The target is a DUF6504 domain-containing protein from a Microbacteriaceae bacterium.

Target sequence: MGRIDEAVAVLVDHEGAPTLFRWREKDYQVSSRPVRWFARAEWWAGERAHRGIGSGVLEVEMWRFLATADGSKTSFELLHNSAANSWKLLRRFE

Starting nanobody, numbered sequentially along the chain: QVQLVETGGGLVQAGGSLRLSCAASGNTFSIDLVGWFRQAPGKQRELVAAILGRGTAQYADSVKGRFTISRDNTKGSVYLQMNSLKPEDTAVYYCAAASGGIGRGRAAYWGRGTQVTVSS

Here is the predicted structure of the unmutated complex.
Amino acid sequence: MGRIDEAVAVLVDHEGAPTLFRWREKDYQVSSRPVRWFARAEWWAGERAHRGIGSGVLEVEMWRFLATADGSKTSFELLHNSAANSWKLLRRFE
Amino acid sequence: QVQLVETGGGLVQAGGSLRLSCAASGNTFSIDLVGWFRQAPGKQRELVAAILGRGTAQYADSVKGRFTISRDNTKGSVYLQMNSLKPEDTAVYYCAAASGGIGRGRAAYWGRGTQVTVSS
């Protein structure tokens, strides 16, 4: 299962959950209830060095959901950097 | 840097129509997601509609069937066609854009807004 690390544009609802995103020129519509969890920031140690304000835990917000493009349904994992409001696609499951 | 300019607002009677335009200028290559938001006095800014680069759109429930968002990628413009307008649609309408996240009142770029007033 290969790792992806590509920036994506994401629309979120009132609760911050993804509803639409775009990756590699395809528009994906979220088709399941997204699940959120927090992961430890060791995978992103370089960003932690640049964001070392405060003493709190450096956790990144993770999301998993099914999304549909061109009639095909695929499971995705996205990372959300809340401070920068930026999103990355980390994994695709077929 | 991206600049967004909204046009097309104004006063219209209930049941009428308006078409809003959002023109983007500057470094627009990174703009994959554009949205229209609105804010009535004393209320929070809320999403009205959003569109991705291939034209996939999402709408707030309150405007579904009445409003249509579209984009012209050649011109870098996004439009909001507003039909069957109601007094509760009265608000300042803002264009917003990002290469990252949009929603919960956040976007990388915002226009200055255009007033829409729907009279009964």

All the structures here are computed models, and every binding outcome is a prediction from them rather than a measurement.

## Mutant 1

We begin in the binder's CDR3 with G101M+R106L, and predicted binding is far weaker. Originally, Gly101 hydrogen-bonds through its backbone to target Asn85, while Arg106 bonds to the backbone of target Ser82 and Ala83. Leucine cannot replace those arginine bonds, and methionine may crowd the loop, but the model cannot place this mutant reliably.

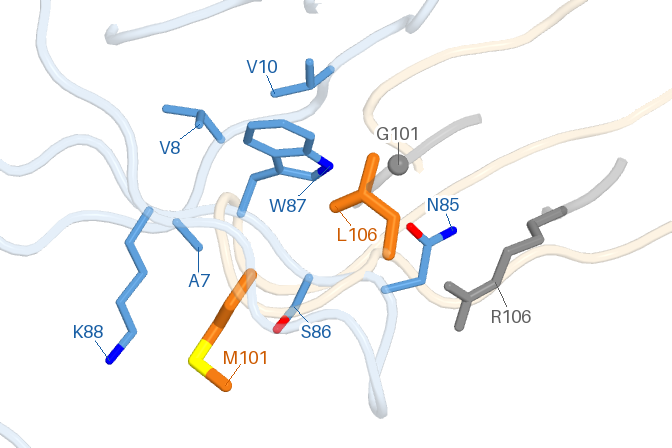
G101M+R106L overlaid on the earlier pose near target Asn85 and Trp87, with old side chains gray, new ones orange and target residues blue. Dashes in these pictures mark polar contacts in a single prediction; the discussion ignores those that don't recur across predictions.

## Mutant 2

G103L+R106H, also in CDR3, is much less likely to bind, by the model. Gly103 only grazes target Val12, and histidine has less reach than Arg106. Lost flexibility or lost hydrogen bonds could be responsible, though no dependable complex emerges to tell us.

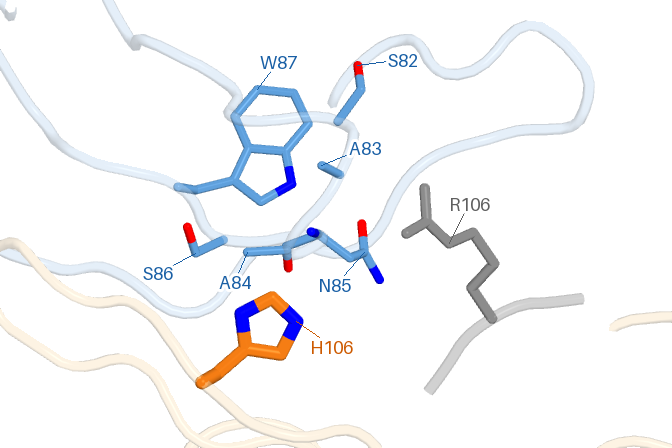
R106H overlaid on the earlier pose beside target Ser82, Ala83 and Asn85.

## Mutant 3

With G53L+G101T, predicted affinity is far lower. In CDR2, Leu53 now rests against target Arg22. Thr101 touches target Val12 and hydrogen-bonds to Asn85 and Trp87, but the glycine's backbone bonds to Asn85 disappear, as does the bond from binder Arg106 to target Ser82. The original loop geometry may matter more than added contacts.

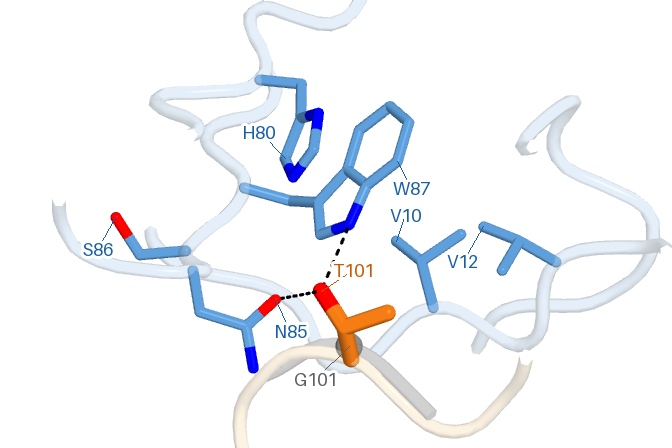
G101T among target Val12, Asn85 and Trp87.

## Mutant 4

D32P+G53L is expected to be a stronger binder, and becomes the best design so far. In CDR1, Asp32 gives up its salt bridge to target Arg22, and Pro32 leans on target Ala9. Leu53 covers Arg22, which glycine scarcely reached, and binder Arg54 gains a salt bridge to target Asp70. Nonpolar packing plausibly repays the lost charge pair, though we cannot divide the credit. Since Leu53 is tolerated here, Thr101 looks like the problem in mutant 3.

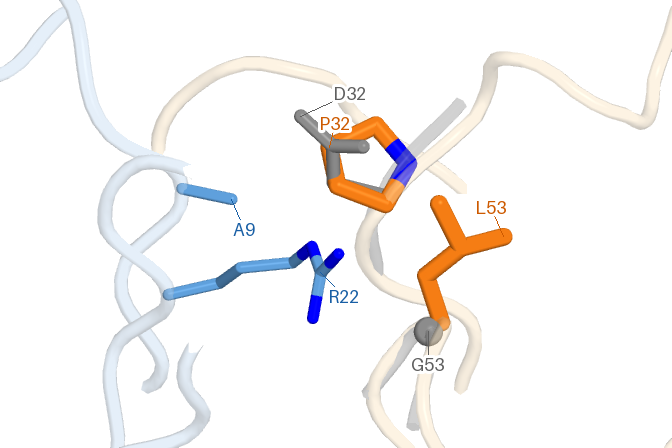
D32P+G53L beside target Ala9 and Arg22.

## Mutant 5

Building on Pro32 and Leu53, L52D+G100F is predicted to weaken binding sharply. Leu52 in CDR2 lies against target Leu20, Phe21, Arg22 and Asp27, and Gly100 in CDR3 pairs backbones with target Val10. The mutant's position is uncertain, but aspartate would bring negative charge near Asp27, and phenylalanine could obstruct the pairing.

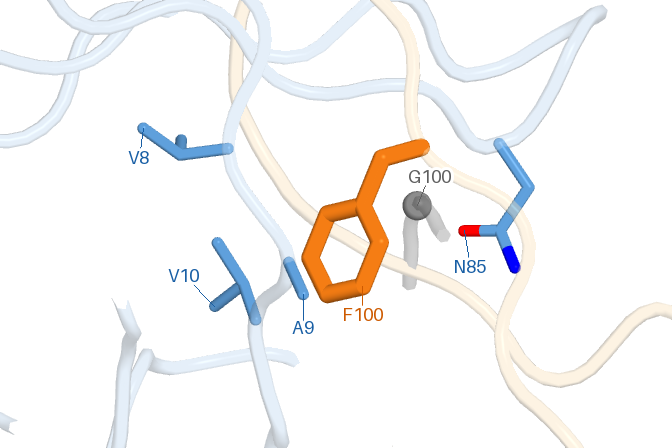
G100F overlaid on the earlier pose near target Ala9, Val10 and Asn85.

## Mutant 6

For R54K+I102P, predicted binding is much weaker. Lysine keeps the charge Arg54 offers target Asp70. Proline, however, lacks the amide hydrogen that helps Ile102 in CDR3 pair with the backbone of target Val10 and Val12. That makes it the likelier culprit, although the model finds no convincing placement.

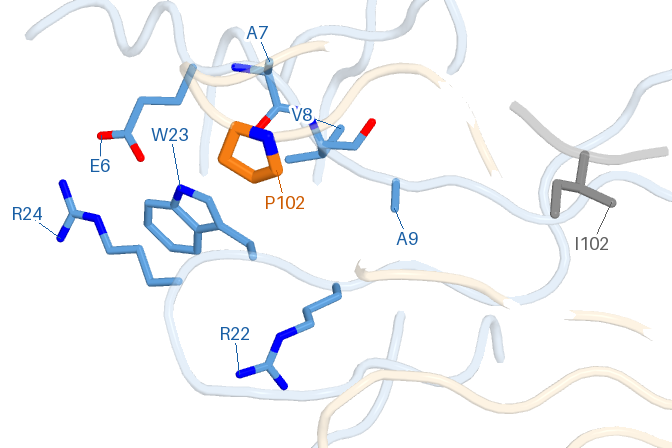
I102P overlaid on the earlier pose, with target Val8, Ala9 and Arg22.

## Mutant 7

T56R+R104Q leaves predicted affinity about the same, so we keep neither mutation. In CDR2, Arg56 preserves threonine's backbone bond to target Asp27 and adds a bond to Gln29. In CDR3, Gln104 drops arginine's contact with target Glu15 but bonds to the His14 backbone. Both positions seem to accept other polar side chains.

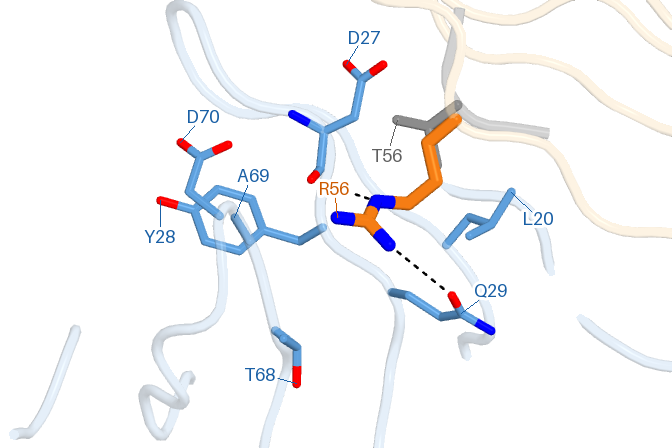
T56R near target Leu20, Asp27 and Gln29.

## Mutant 8

By the model, L52Y+R106G is far less likely to bind. Tyrosine may be too bulky for leucine's place against target Leu20 and Phe21, and glycine removes the side chain that reaches target Ser82 and Ala83. With the complex so uncertain, either could be at fault.

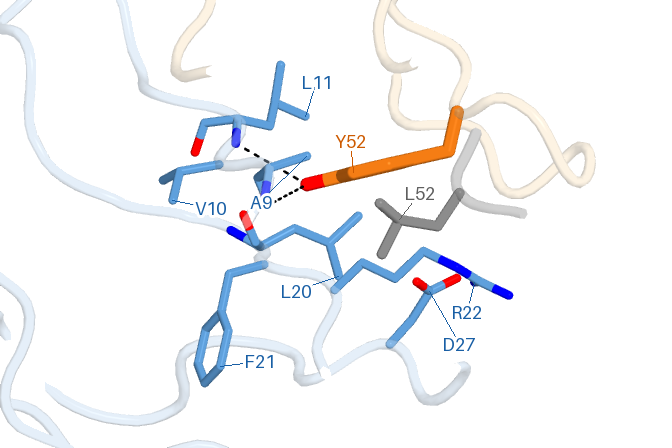
L52Y beside target Leu20, Phe21, Arg22 and Asp27.

## Mutant 9

L33M+R104Y is expected to be a much weaker binder. Met33 in CDR1 keeps leucine's contacts with target Ala9, Val10 and Leu11. Tyr104 touches only target His14, where arginine also lay along Glu15 and Gly16. Elsewhere, binder Leu52 loses target Phe21, and binder Arg54 loses Asp70. A rigid ring may suit this target loop poorly, though methionine could contribute too.

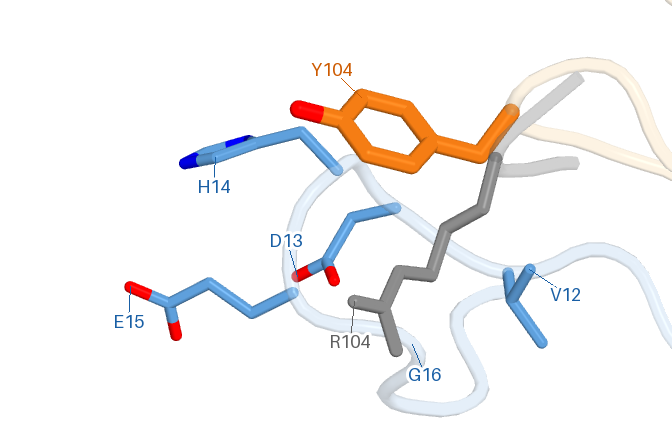
R104Y next to target His14, Glu15 and Gly16.

## Mutant 10

Predicted binding is essentially unchanged by I102L+R106F, and the pair is not kept. Leu102 retains isoleucine's backbone pairing and its contact with target Leu11. Phe106 exchanges arginine's hydrogen bonds for packing on target His80, still touching Asn85, while binder Gly101 loses its backbone-to-backbone bond with Asn85. Arginine thus appears replaceable, at least in this combination.

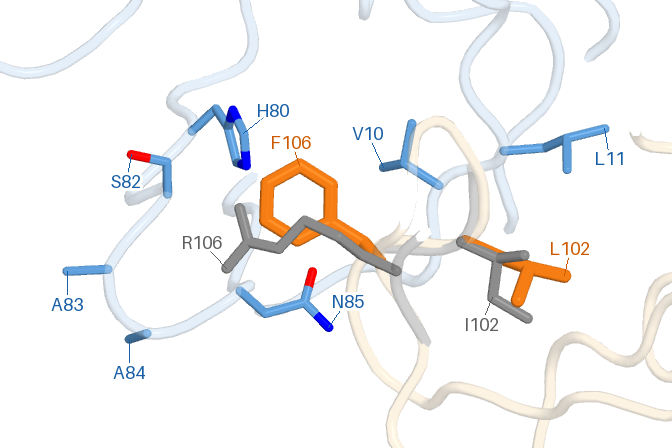
I102L+R106F with target Val10, Leu11, His80 and Asn85.

## Mutant 11

L52R+R104Y gives far lower predicted affinity. Arginine would put a positive charge on Leu52's largely nonpolar patch, close to target Arg22, and Tyr104 repeats a mutation from mutant 9. No trustworthy structure is available to separate their effects.

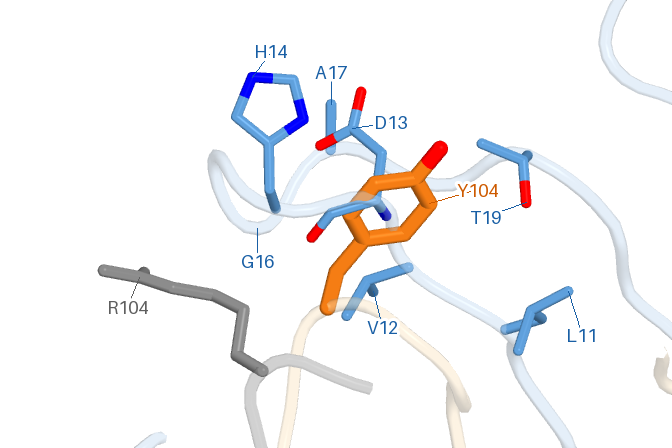
R104Y overlaid on the earlier pose near target Asp13, His14 and Gly16.

## Mutant 12

R54N+G101Y is predicted to weaken binding greatly. Asn54 trades the salt bridge with target Asp70 for hydrogen bonds to Glu25 and Asp27. Tyr101 packs against target Val12, Asn85 and Trp87, but gives up the glycine's backbone bonds. As with threonine, a side chain here may displace the loop, although Asn54 may share the blame.

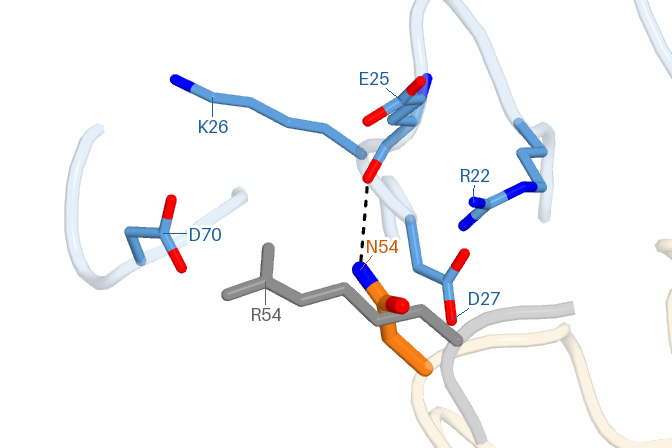
R54N near target Glu25, Asp27 and Asp70.

## Mutant 13

With L52R+G55Y, both in CDR2, the nanobody is much less likely to bind, by the model. Arginine again replaces the leucine on target Leu20 and Phe21, and tyrosine replaces a glycine that just brushes target Asp27. Misplaced charge or a strained turn could explain it, but the binding arrangement is unresolved.

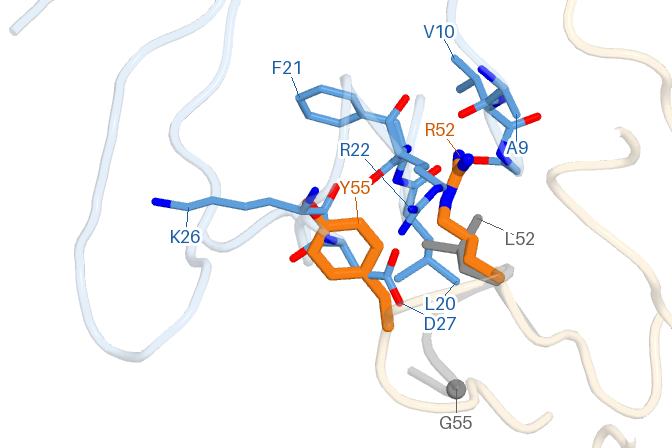
L52R+G55Y overlaid on the earlier pose near target Leu20, Phe21, Arg22 and Asp27.

## Mutant 14

Predicted affinity is higher for T56V+I102L, which joins Pro32 and Leu53 in the best design so far. Val56 keeps the backbone bond and packing with target Asp27, while losing threonine's hydroxyl bond and its contact with Gln29. Leu102 makes the same contacts as isoleucine, and binder Arg54 loses its bridge to target Asp70. These contacts do not explain the gain, and neither mutation is tested alone.

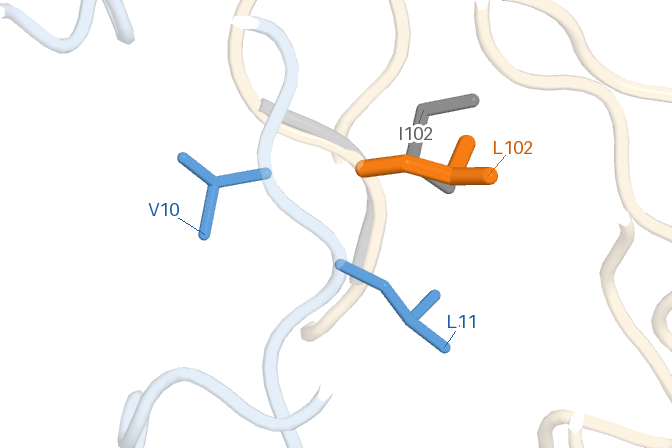
I102L against target Val10 and Leu11.

## Mutant 15

On this new background, Q58N+A108D makes little difference to predicted binding and is set aside. In CDR2, the shorter Asn58 still touches target Leu11 and Leu20 but no longer reaches Thr19, suggesting that glutamine's hydrogen bond there is dispensable. Position 108 in CDR3 has no lasting target contact with either side chain.

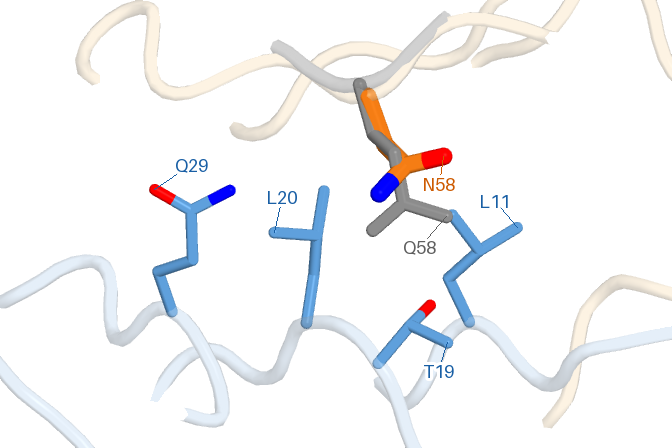
Q58N near target Leu11, Thr19 and Leu20.

## Mutant 16

S99N+R106N is expected to be a weaker binder. In CDR3, Asn99, like serine, only skims target Val8 and Ala9. Asn106 still touches target Asn85 but loses the bonds to Ser82 and Ala83. Unlike phenylalanine, it adds no packing on His80, which may explain the decline.

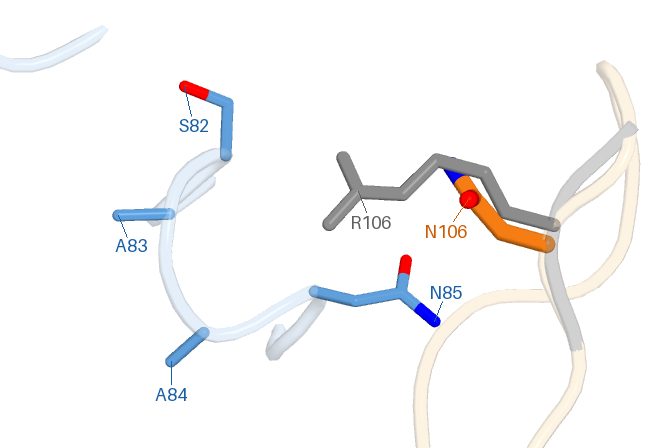
R106N beside target Ser82, Ala83 and Asn85.

## Mutant 17

G55R+G100L makes predicted binding far weaker. Both glycines hydrogen-bond through their backbones, Gly55 to target Asp27 and Gly100 to target Val10. Side chains may crowd these close approaches, although the model cannot settle on a complex.

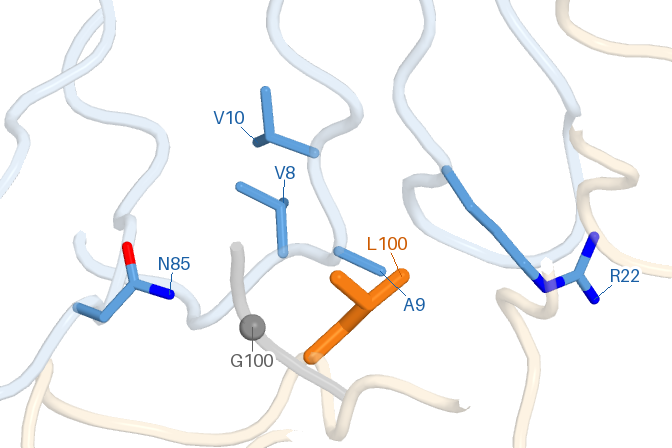
G100L overlaid on the earlier pose near target Val8, Ala9 and Val10.

## What the target wants

The best design overall is mutant 14, carrying D32P+G53L+T56V+I102L, and its predicted binding is far stronger than the starting nanobody's.

Final sequence: QVQLVETGGGLVQAGGSLRLSCAASGNTFSIPLVGWFRQAPGKQRELVAAILLRGVAQYADSVKGRFTISRDNTKGSVYLQMNSLKPEDTAVYYCAAASGGLGRGRAAYWGRGTQVTVSS

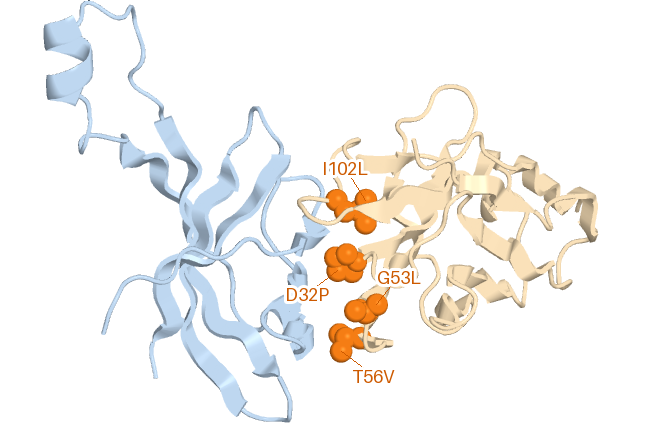
The final complex, with the target pale blue, the binder pale orange and the changed side chains as orange spheres.

The predictions favor a CDR3 that lies backbone to backbone with the target. Binder Gly100 and Leu102 pair with the strand carrying target Val10 and Val12, and Gly101 bonds to target Asn85. Position 102 takes leucine or isoleucine.

Around this, they favor moderately sized nonpolar side chains. Binder Leu33, Leu47, Ala50 and Leu102 surround target Leu11, and Leu52 covers target Leu20 and Phe21. Pro32 on target Ala9 and Leu53 on target Arg22 are favored as a pair, as are Val56 and Leu102. Binder residues 54 to 56 hold target Asp27 through their backbones, and the salt bridges to target Arg22 and Asp70 appear optional.

At the edges, binder position 104 suits a flexible polar residue, arginine or glutamine, beside target His14. Position 106 suits arginine, or perhaps phenylalanine, beside target Asn85.

The predictions argue against replacing the binder's Gly55, Gly100, Gly101 or Gly103, and against charge or a ring at 52, proline at 102 and tyrosine at 104. Each of these appears only alongside a second mutation, so the individual warnings remain inferences.